Researcher: The target is a bacterial SnoaL-like domain-containing protein, and the binder is a nanobody, each numbered sequentially from its first residue.
Target sequence: MTESDFKEWLEKYLRPQEQRSADKIKEIFAEDGVYWWGPYGEPRQGVNAIYEHHRNALSHQEDIHYSYEILATTEAYGLARFYLKIKDHNPGAPNRYEGIFMVHLNEENKCTLFEEWYNFTTVDE
Starting nanobody: EVQLVESGGGLVQAGGSLRLSCVASGIDTLSPFLAWYRQPPGNERDWVATIFYDETQYADSVKGRFTVSRDNAKNTLYLQMNSLEPEDTATYYCWDYYDNIWGQGTLVTVSS

Backbone model:
Amino acid sequence: MTESDFKEWLEKYLRPQEQRSADKIKEIFAEDGVYWWGPYGEPRQGVNAIYEHHRNALSHQEDIHYSYEILATTEAYGLARFYLKIKDHNPGAPNRYEGIFMVHLNEENKCTLFEEWYNFTTVDE
Amino acid sequence: EVQLVESGGGLVQAGGSLRLSCVASGIDTLSPFLAWYRQPPGNERDWVATIFYDETQYADSVKGRFTVSRDNAKNTLYLQMNSLEPEDTATYYCWDYYDNIWGQGTLVTVSS
């Protein structure tokens, strides 16, 4: 993939989430896409499961702000460092995240495999 | 469908101990990102503790007295509560961060 294609995909992934919307997920993930939300456990498999995962997480978040830095692109995948600031509806929940996205795109620029690694903390606001 | 059910609440005297359980059903694998909250009578829901995989964080008011743990084989989250105080009286809830699911709660009453 090109860096431009990866940046376009990231914008389609992140900007709707800043508006608390998962609606774009069904357009940018392959129907049989796989989403790893951490290094262990079971992934979300298929675009509908990926959509539900994001919708459920967004339902308790607001004031969502993403920034990122593209670290690398290869023929198969892109790497980005991300930073996330939110306000969670639940007190004491994490409100700062940082980590890495690894994103594989097919020929239609739809995600077939998404992996993330992250840390988080809670800061007083 | 995923459900969380708390148990282990009850009446205990100050200085006593209780262990709460939160059993997850409708899933094969316990969520890595879980928390305990409590709601004192007539008050808002407060954060108690968070577990993310094997990393834990605690509210200042419970540090050193409460321990959160998980048993993935039993799909169960635990809260061990020691040195209980009357101010710990509340309904205790578990919360699944990613699925945004709450249990129905278990009441803990600490008498002086």
Structures and outcomes alike are computed, not measured, so every statement here about binding rests on computational structure predictions.

Take the first trial, which pairs p.Phe33Ile in CDR1 with p.Tyr97Thr in CDR3. What do the old residues do?

Modeller: Binder Phe33 rests against target Pro94 and Phe120. Binder Tyr97 hydrogen-bonds to target His60 through its backbone, while its side chain lies against His60 and hydrogen-bonds to target Gln61 and Tyr97. With both mutations, the nanobody is a poorer predicted binder, so the parent stays as it is. Ile33 touches Tyr118 and Phe120, but Thr97 keeps only the backbone bond. Threonine probably offers too little surface to replace the tyrosine ring.

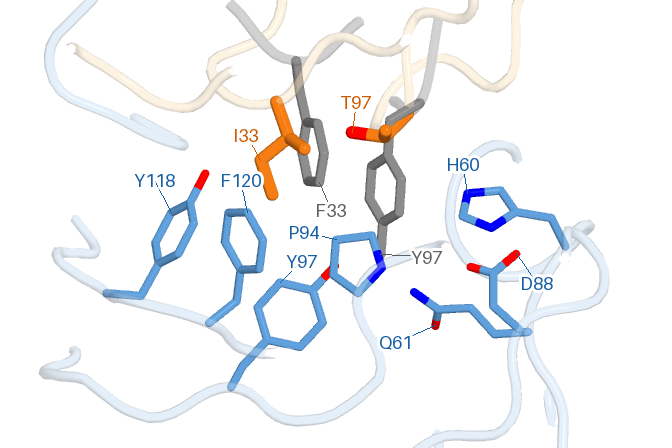
Mutations p.Phe33Ile and p.Tyr97Thr near target His60, Pro94, Tyr97 and Phe120, with old side chains gray, new ones orange and target residues blue. Each close-up shows one of several predicted models, with close polar atoms joined by dashes; only those that persist from model to model count as bonds in the text.

Researcher: The next trial combines p.Tyr53Phe in CDR2 with p.Tyr97Gly.

Modeller: Tyr53 lies against Pro39 and Tyr40 in a target loop; Tyr97 has the contacts already described. The modelled interface deteriorates badly, and neither mutation is kept. Phe53 only grazes Trp37 and Gly38, and Gly97 retains just the backbone bond to His60. Nearby, binder Phe33 leaves Phe120 and binder Tyr98 loses its hydrogen bond to Tyr118, though Glu55 now reaches Phe120. Glycine has no side chain to fill the space at 97, a likely part of the loss.

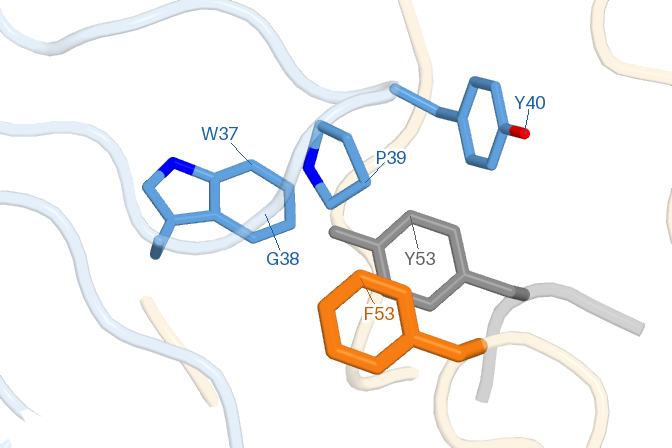
Mutation p.Tyr53Phe beside target Trp37, Gly38, Pro39 and Tyr40.

Researcher: What about p.Asp28Thr in CDR1 with p.Tyr97Gln?

Modeller: Asp28 sits close to target Glu42, an unfavourable pairing of like charges, and Tyr97 is again the residue exchanged in CDR3. Predicted affinity falls, and the parent is unchanged. Thr28 does hydrogen-bond to Glu42, and Gln97 keeps the backbone bond to His60 and the side-chain bond to target Tyr97. However, the contact with the His60 side chain goes, as does the bond from binder Tyr98 to Tyr118. Glutamine can hydrogen-bond but has no aromatic ring, which may be what is missed.

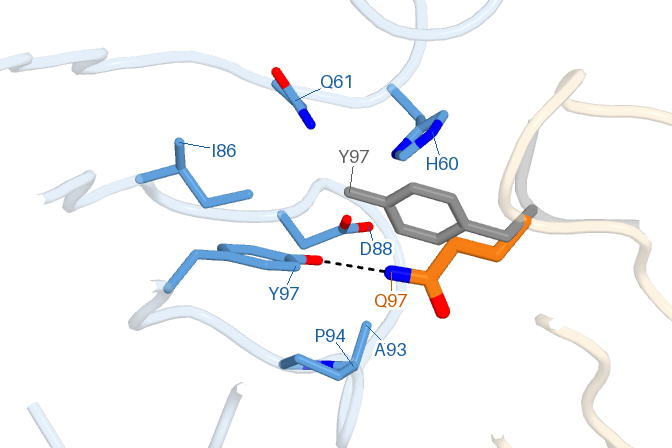
Mutation p.Tyr97Gln near target His60, Gln61, Pro94 and Tyr97.

Researcher: Now p.Tyr53Gly goes in with p.Tyr98Phe, in CDR2 and CDR3.

Modeller: Tyr53 covers Pro39 and Tyr40. Tyr98 sits against Trp37 and His53 and hydrogen-bonds to Tyr118. This pair is expected to enhance affinity, and both mutations carry forward in a new parent. Gly53 makes only slight contact with the loop, but binder Phe52 now reaches Gly38 and Pro39, and Asp54 touches Tyr40. Phe98 adds contact with Ala57 on a target helix and a backbone-to-backbone hydrogen bond there. The smaller glycine may leave room for Phe52, although the two mutations cannot be judged separately.

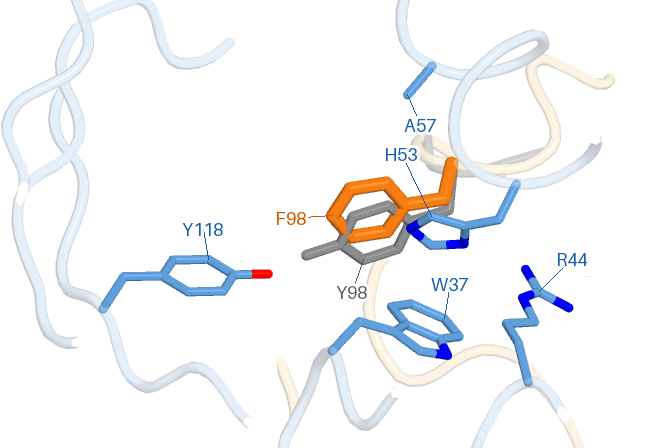
Mutation p.Tyr98Phe near target Trp37, His53, Ala57 and Tyr118.

Researcher: From that parent, the trial is p.Phe52Gly with p.Gly53Tyr, neighbours in CDR2.

Modeller: Phe52 covers Gly38, Pro39, Tyr118 and Phe120, while Gly53 only skims Pro39 and Tyr40. The double mutant is predicted to bind more weakly and is set aside. Tyr53 regains Pro39 and Tyr40 and hydrogen-bonds to the backbone of Gly41, yet Gly52 has little more than a graze against Phe120. The new tyrosine contacts apparently do not repay the loss of a large greasy ring at 52.

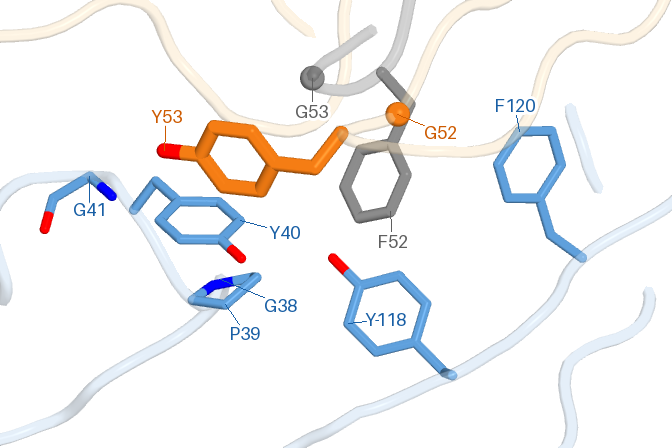
Mutations p.Phe52Gly and p.Gly53Tyr facing target Pro39, Tyr40, Tyr118 and Phe120.

Researcher: Suppose position 52 gets a smaller greasy residue, p.Phe52Leu, alongside p.Phe98Tyr.

Modeller: Phe52 has its four contacts on the loop and strands, and Phe98 touches Trp37, His53 and Ala57, with a backbone bond to Ala57. Here the modelled interface deteriorates, so the parent holds. Tyr98 keeps all of that and adds a hydrogen bond to Tyr118. Leu52 retains Tyr118 and Phe120 but drops Gly38 and Pro39, and binder Phe33 loses Phe120. Leucine's smaller surface is a plausible reason.

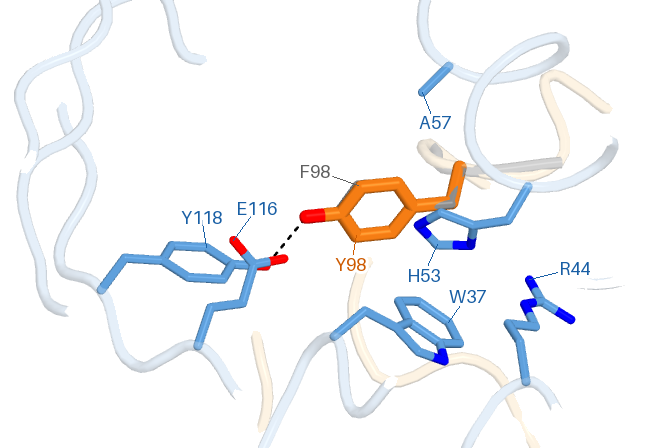
Mutation p.Phe98Tyr near target Trp37, His53, Ala57 and Tyr118.

Researcher: Back to positions 33 and 97, with p.Phe33Met and p.Tyr97His.

Modeller: Phe33 lies on Pro94 and Phe120; Tyr97 contacts His60, Gln61 and target Tyr97. Predicted affinity rises, and the new parent carries both mutations. Met33 stays on Phe120. His97 keeps the backbone bond and side-chain contact with His60, keeps a hydrogen bond to Tyr97 and touches Pro94, giving up only Gln61. Histidine is both aromatic and polar, which probably suits this mixed surface. One blemish is that Asp28 again lies near Glu42.

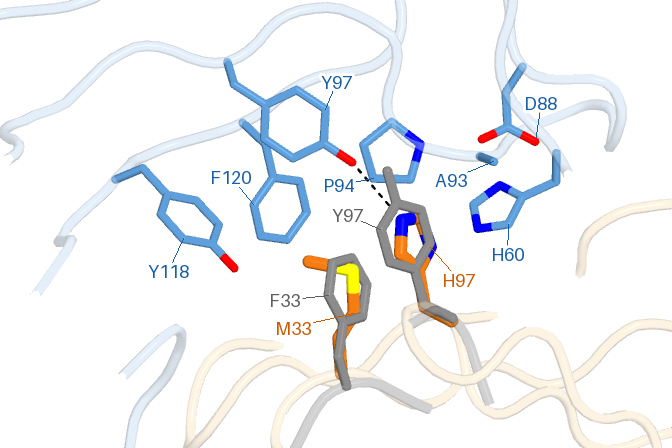
Mutations p.Phe33Met and p.Tyr97His near target His60, Pro94, Tyr97 and Phe120.

Researcher: Further along CDR3, the trial is p.Asp99His with p.Asn100Ala.

Modeller: Asp99 forms a salt bridge with target Arg44, and Asn100 hydrogen-bonds to Ser59 while lying against His60. The double mutant is a far poorer predicted binder, and the parent remains. The model cannot place the changed residues reliably, so their new contacts cannot be read. Losing the negative charge opposite Arg44 is a likely contributor, as is alanine's inability to hydrogen-bond through its side chain.

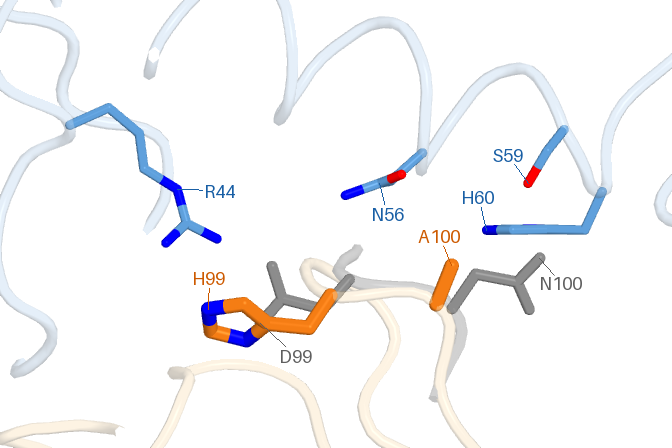
Mutations p.Asp99His and p.Asn100Ala, laid onto the earlier design's pose, near target Arg44, Ser59 and His60.

Researcher: Then p.Phe52Val is tried with p.Gln57Leu, both in CDR2.

Modeller: Phe52 spans Gly38, Pro39, Tyr118 and Phe120, and Gln57 sits against Phe120. Together the mutations are expected to reduce affinity, and neither is adopted. Leu57 still meets Phe120, but that is also the only residue Val52 reaches. Binder Pro32 loses Gly38 and Pro39 as well, while Met33 gains Pro94. Valine is probably too small to cover what phenylalanine covers.

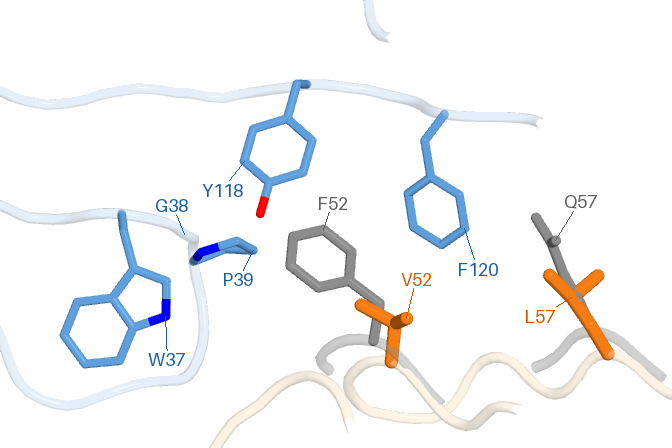
Mutations p.Phe52Val and p.Gln57Leu near target Gly38, Pro39, Tyr118 and Phe120.

Researcher: Could a polar residue work there? The trial has p.Phe52Asn with p.Leu30Gly in CDR1.

Modeller: Leu30 merely brushes Gly41, whereas Phe52 is well buried against its four partners. The result is a poorer predicted binder, leaving the parent in place. Asn52 hydrogen-bonds to Tyr118 and touches Phe120, but loses Gly38 and Pro39. Gly30 gains a backbone-to-backbone bond with Glu42, while Thr29 loses its contact with that residue. One added hydrogen bond seems not to offset the lost greasy surface at 52.

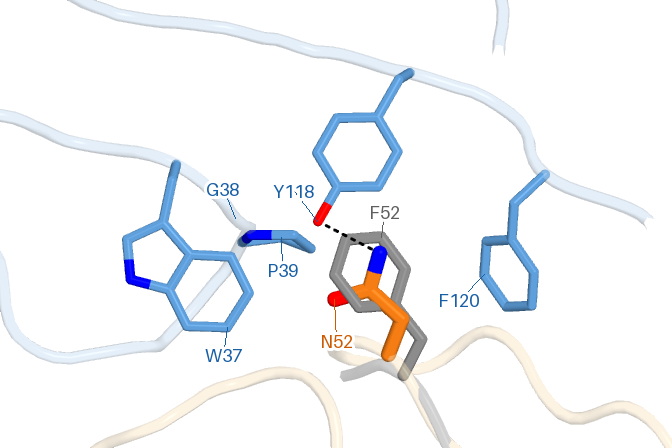
Mutation p.Phe52Asn near target Gly38, Pro39, Tyr118 and Phe120.

Researcher: And a longer polar one, p.Phe52Gln, with p.Phe98Met?

Modeller: Phe52 has the same four contacts, and in this parent Phe98 touches Trp37 and His53 and shares a backbone bond with Ala57. The pair is predicted to bind much more weakly and goes no further. Gln52 reaches only Tyr118 and Phe120. Met98 keeps Trp37 and His53 but not the backbone bond, and Pro32 and His97 each lose a contact. Swapping a greasy ring for a polar chain at 52 is a likely part of the cost.

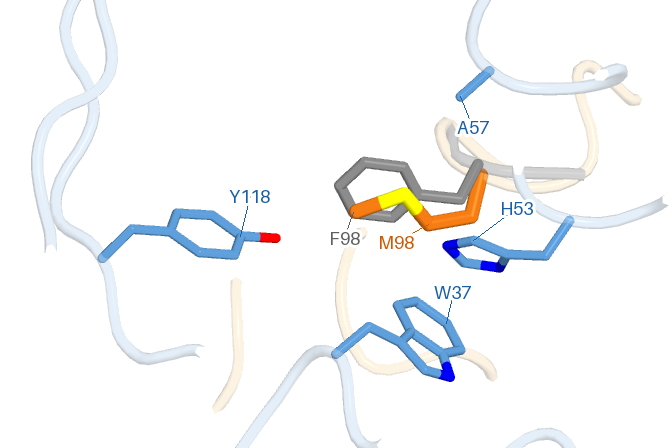
Mutation p.Phe98Met near target Trp37, His53, Ala57 and Tyr118.

Researcher: Next, p.Phe52Gly returns, this time with p.Asp99Glu.

Modeller: Phe52 anchors CDR2 on the loop and strands; Asp99 holds the salt bridge to Arg44. Predicted affinity falls steeply, and the parent survives. Glu99 keeps the salt bridge and even adds a hydrogen bond to Asn56. Gly52, however, scarcely meets Phe120, Pro32 loses Pro39 and Gly41, and His97 loses Pro94. The missing side chain at 52 is the clearest deficit, though a cost from the longer acid cannot be excluded.

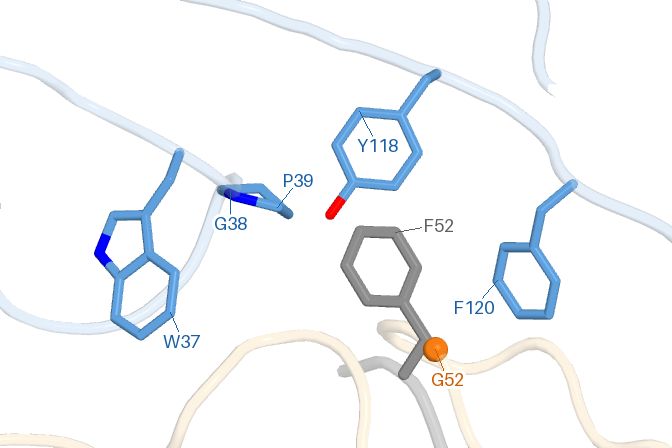
Mutation p.Phe52Gly near target Gly38, Pro39, Tyr118 and Phe120.

Researcher: Keeping a ring at 52, the trial is p.Phe52Tyr with p.Phe98Leu.

Modeller: The old residues are the two phenylalanines, one on Gly38, Pro39, Tyr118 and Phe120, the other on Trp37 and His53. The modelled interface deteriorates sharply, and the parent is retained. Yet Tyr52 keeps all four contacts, and Leu98 keeps both of its own plus the backbone bond to Ala57. Only Pro32's contact with Gly41 is lost, while Met33 gains Tyr118. The contacts do not explain so large a drop.

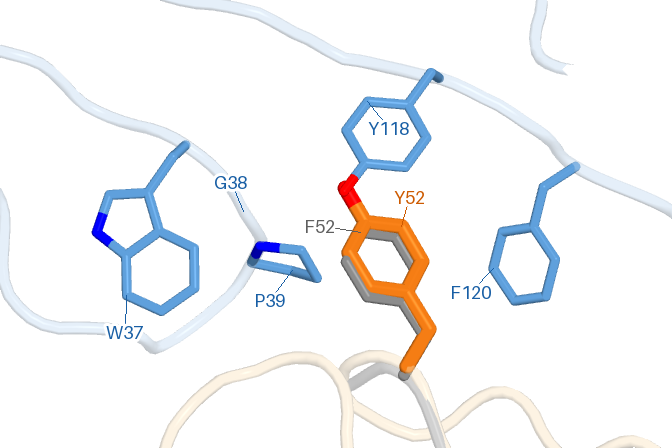
Mutation p.Phe52Tyr near target Gly38, Pro39, Tyr118 and Phe120.

Researcher: Does p.Phe98Leu fare differently with p.Met33Gln?

Modeller: Met33 lies against Phe120, and Phe98 again covers Trp37 and His53. This version is also a much poorer predicted binder, so nothing carries over. Leu98 preserves its predecessor's contacts, and Gln33 stays on Phe120 while gaining a hydrogen bond to Tyr118. Polar glutamine may simply suit the greasy Phe120 less well than methionine, but the contact list alone shows little damage.

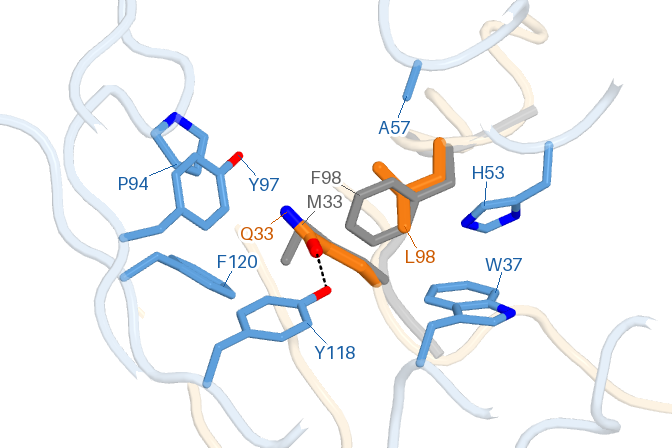
Mutations p.Met33Gln and p.Phe98Leu near target Trp37, His53, Tyr118 and Phe120.

Researcher: Now two greasy residues side by side, p.Phe52Met and p.Gly53Leu.

Modeller: Phe52 makes the broad contact, and Gly53 barely meets Pro39 and Tyr40. The change is expected to reduce affinity greatly, and the parent stands. Leu53 covers Pro39 and Tyr40, but Met52 gives up Gly38 and Pro39, and Pro32 loses Gly38, Pro39 and Gly41. The bulk added at 53 seems a poor exchange for the loop contacts lost around it.

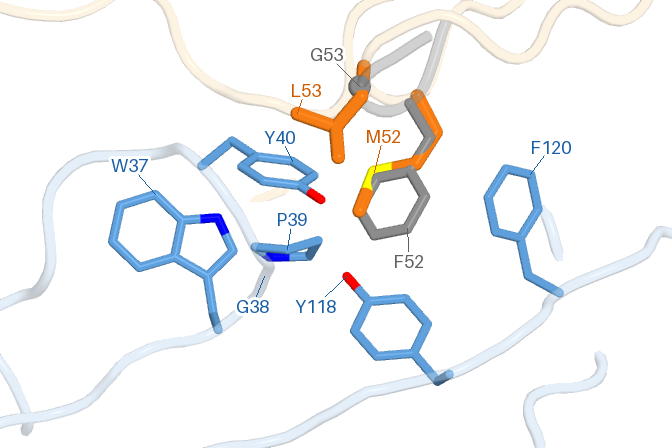
Mutations p.Phe52Met and p.Gly53Leu near target Gly38, Pro39, Tyr40 and Phe120.

Researcher: In CDR1, the trial is p.Asp28Ala with p.Pro32Trp.

Modeller: Asp28 sits near the like-charged Glu42, and Pro32 rests on Trp37, Gly38, Pro39 and Gly41. Both mutations together are predicted to bind more weakly, and the parent is kept. Ala28 has no lasting contact. Trp32 adds Tyr118 and Phe120, but Phe52 loses Gly38 and Pro39, and framework Tyr37 loses a hydrogen bond to the backbone of Ala93. The bulky tryptophan may be crowding Phe52.

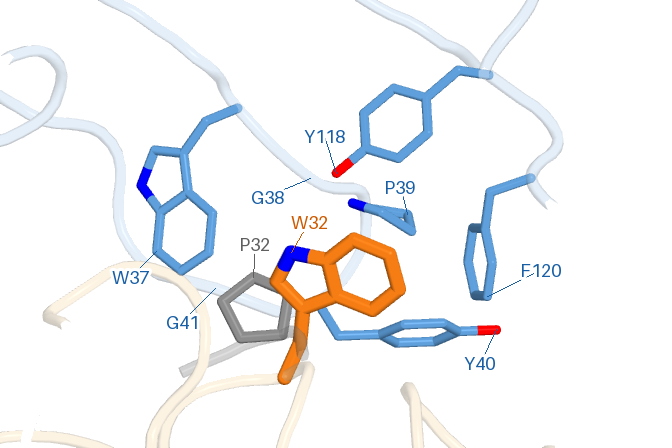
Mutation p.Pro32Trp near target Trp37, Pro39, Tyr118 and Phe120.

Researcher: What happens when charge enters at two places, p.Gln57Arg and p.Phe98Asp?

Modeller: Gln57 lies against Phe120; Phe98 touches Trp37 and His53 and has the backbone bond to Ala57. The modelled interface improves, and both mutations enter a new parent. Arg57 stays on Phe120 and its side chain hydrogen-bonds to that residue's backbone. Asp98 loses His53 and the Ala57 bond but hydrogen-bonds to Trp37 while still touching it. New polar bonds probably compensate for the lost greasy contact, with the credit shared between the two.

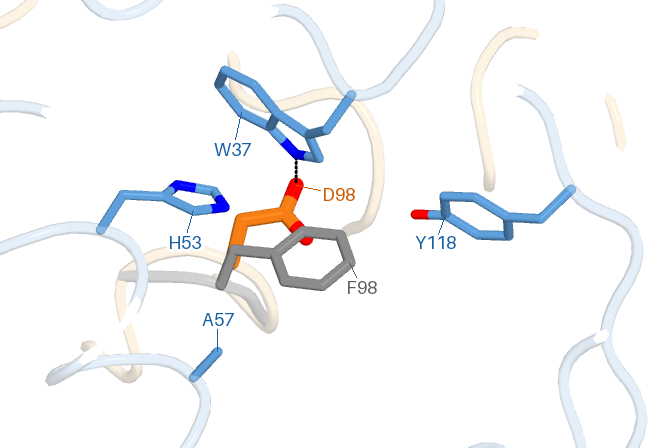
Mutation p.Phe98Asp near target Trp37, His53, Ala57 and Tyr118.

Researcher: On this parent, consider p.Met33Tyr with p.Phe52Ile.

Modeller: Met33 now touches both Pro94 and Phe120, and Phe52 keeps its four partners. The double mutant is a far poorer predicted binder and is dropped. Tyr33 contacts Pro94 and hydrogen-bonds to target Tyr97 but abandons Phe120. Ile52 loses Gly38 and Pro39, and contacts by Pro32, Tyr37 and Trp95 thin out too. Less greasy cover over Phe120 and the loop is the likely cause.

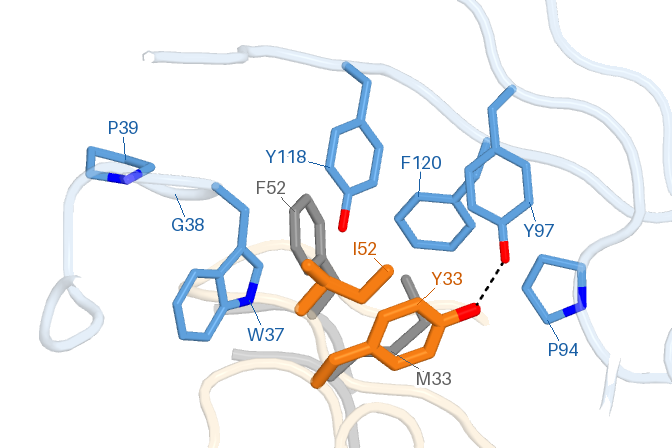
Mutations p.Met33Tyr and p.Phe52Ile near target Pro39, Pro94, Tyr97 and Phe120.

Researcher: And p.Leu30Ser with p.Phe52Leu?

Modeller: Leu30 only skims Tyr40 and Gly41, while Phe52 does the broad covering. Predicted affinity falls, and the parent is untouched. Ser30 makes no steady contact. Leu52 keeps Pro39, Tyr118 and Phe120 but not Gly38, and Asp54 loses its hydrogen bond to Tyr40. Asp98 even regains His53 and the backbone bond to Ala57. Leucine's smaller size may matter, but the contacts explain the drop only in part.

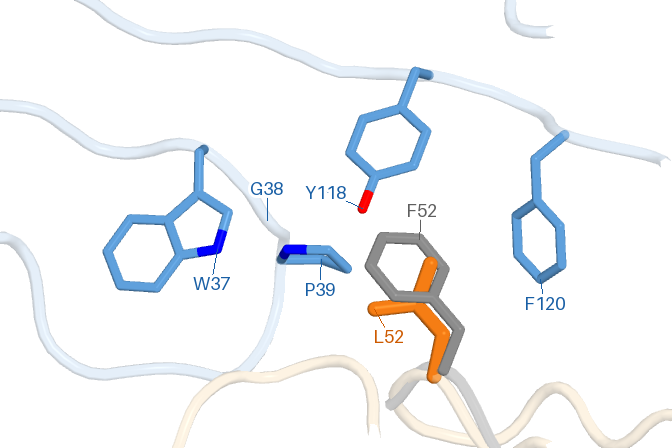
Mutation p.Phe52Leu near target Gly38, Pro39, Tyr118 and Phe120.

Researcher: Which design is the overall best?

Modeller: It is the parent with Arg57 and Asp98. Relative to the start it carries p.Phe33Met, p.Tyr53Gly, p.Gln57Arg, p.Tyr97His and p.Tyr98Asp, and it is predicted to bind far more tightly.
Final nanobody: EVQLVESGGGLVQAGGSLRLSCVASGIDTLSPMLAWYRQPPGNERDWVATIFGDETRYADSVKGRFTVSRDNAKNTLYLQMNSLEPEDTATYYCWDHDDNIWGQGTLVTVSS

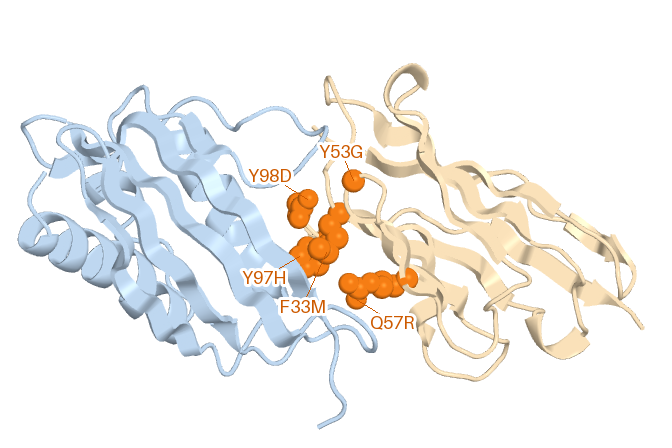
The whole final complex, with the target pale blue, the nanobody pale orange and the side chains that differ from the start shown as orange spheres.

Researcher: What does this target want from a binder?

Modeller: Every trial pairs two mutations, so these lessons are what the predictions favor, not proof for single residues. Position 52 favors phenylalanine, lying across Gly38, Pro39, Tyr118 and Phe120; every replacement tried, whether small, polar, greasy or tyrosine, comes with a loss. Beside it, glycine at 53 appears in the better designs, and bulk there is best avoided.

Position 97 favors histidine, aromatic and polar against His60 and Tyr97; threonine, glycine and glutamine all accompany losses. Position 33 favors methionine near Phe120, and glutamine or tyrosine looks risky. Arginine at 57 is favored for its bond to the backbone of Phe120. Position 98 is less simple: phenylalanine and then aspartate appear in improved designs, while leucine and methionine appear only in much weaker ones.

Aspartate at 99, opposite Arg44, and asparagine at 100, by Ser59 and His60, are best left alone. Proline at 32 also looks worth keeping. Asp28 lies awkwardly near Glu42, yet neither trial that removes its charge improves the prediction, so that apparent flaw is no sure route to a better binder.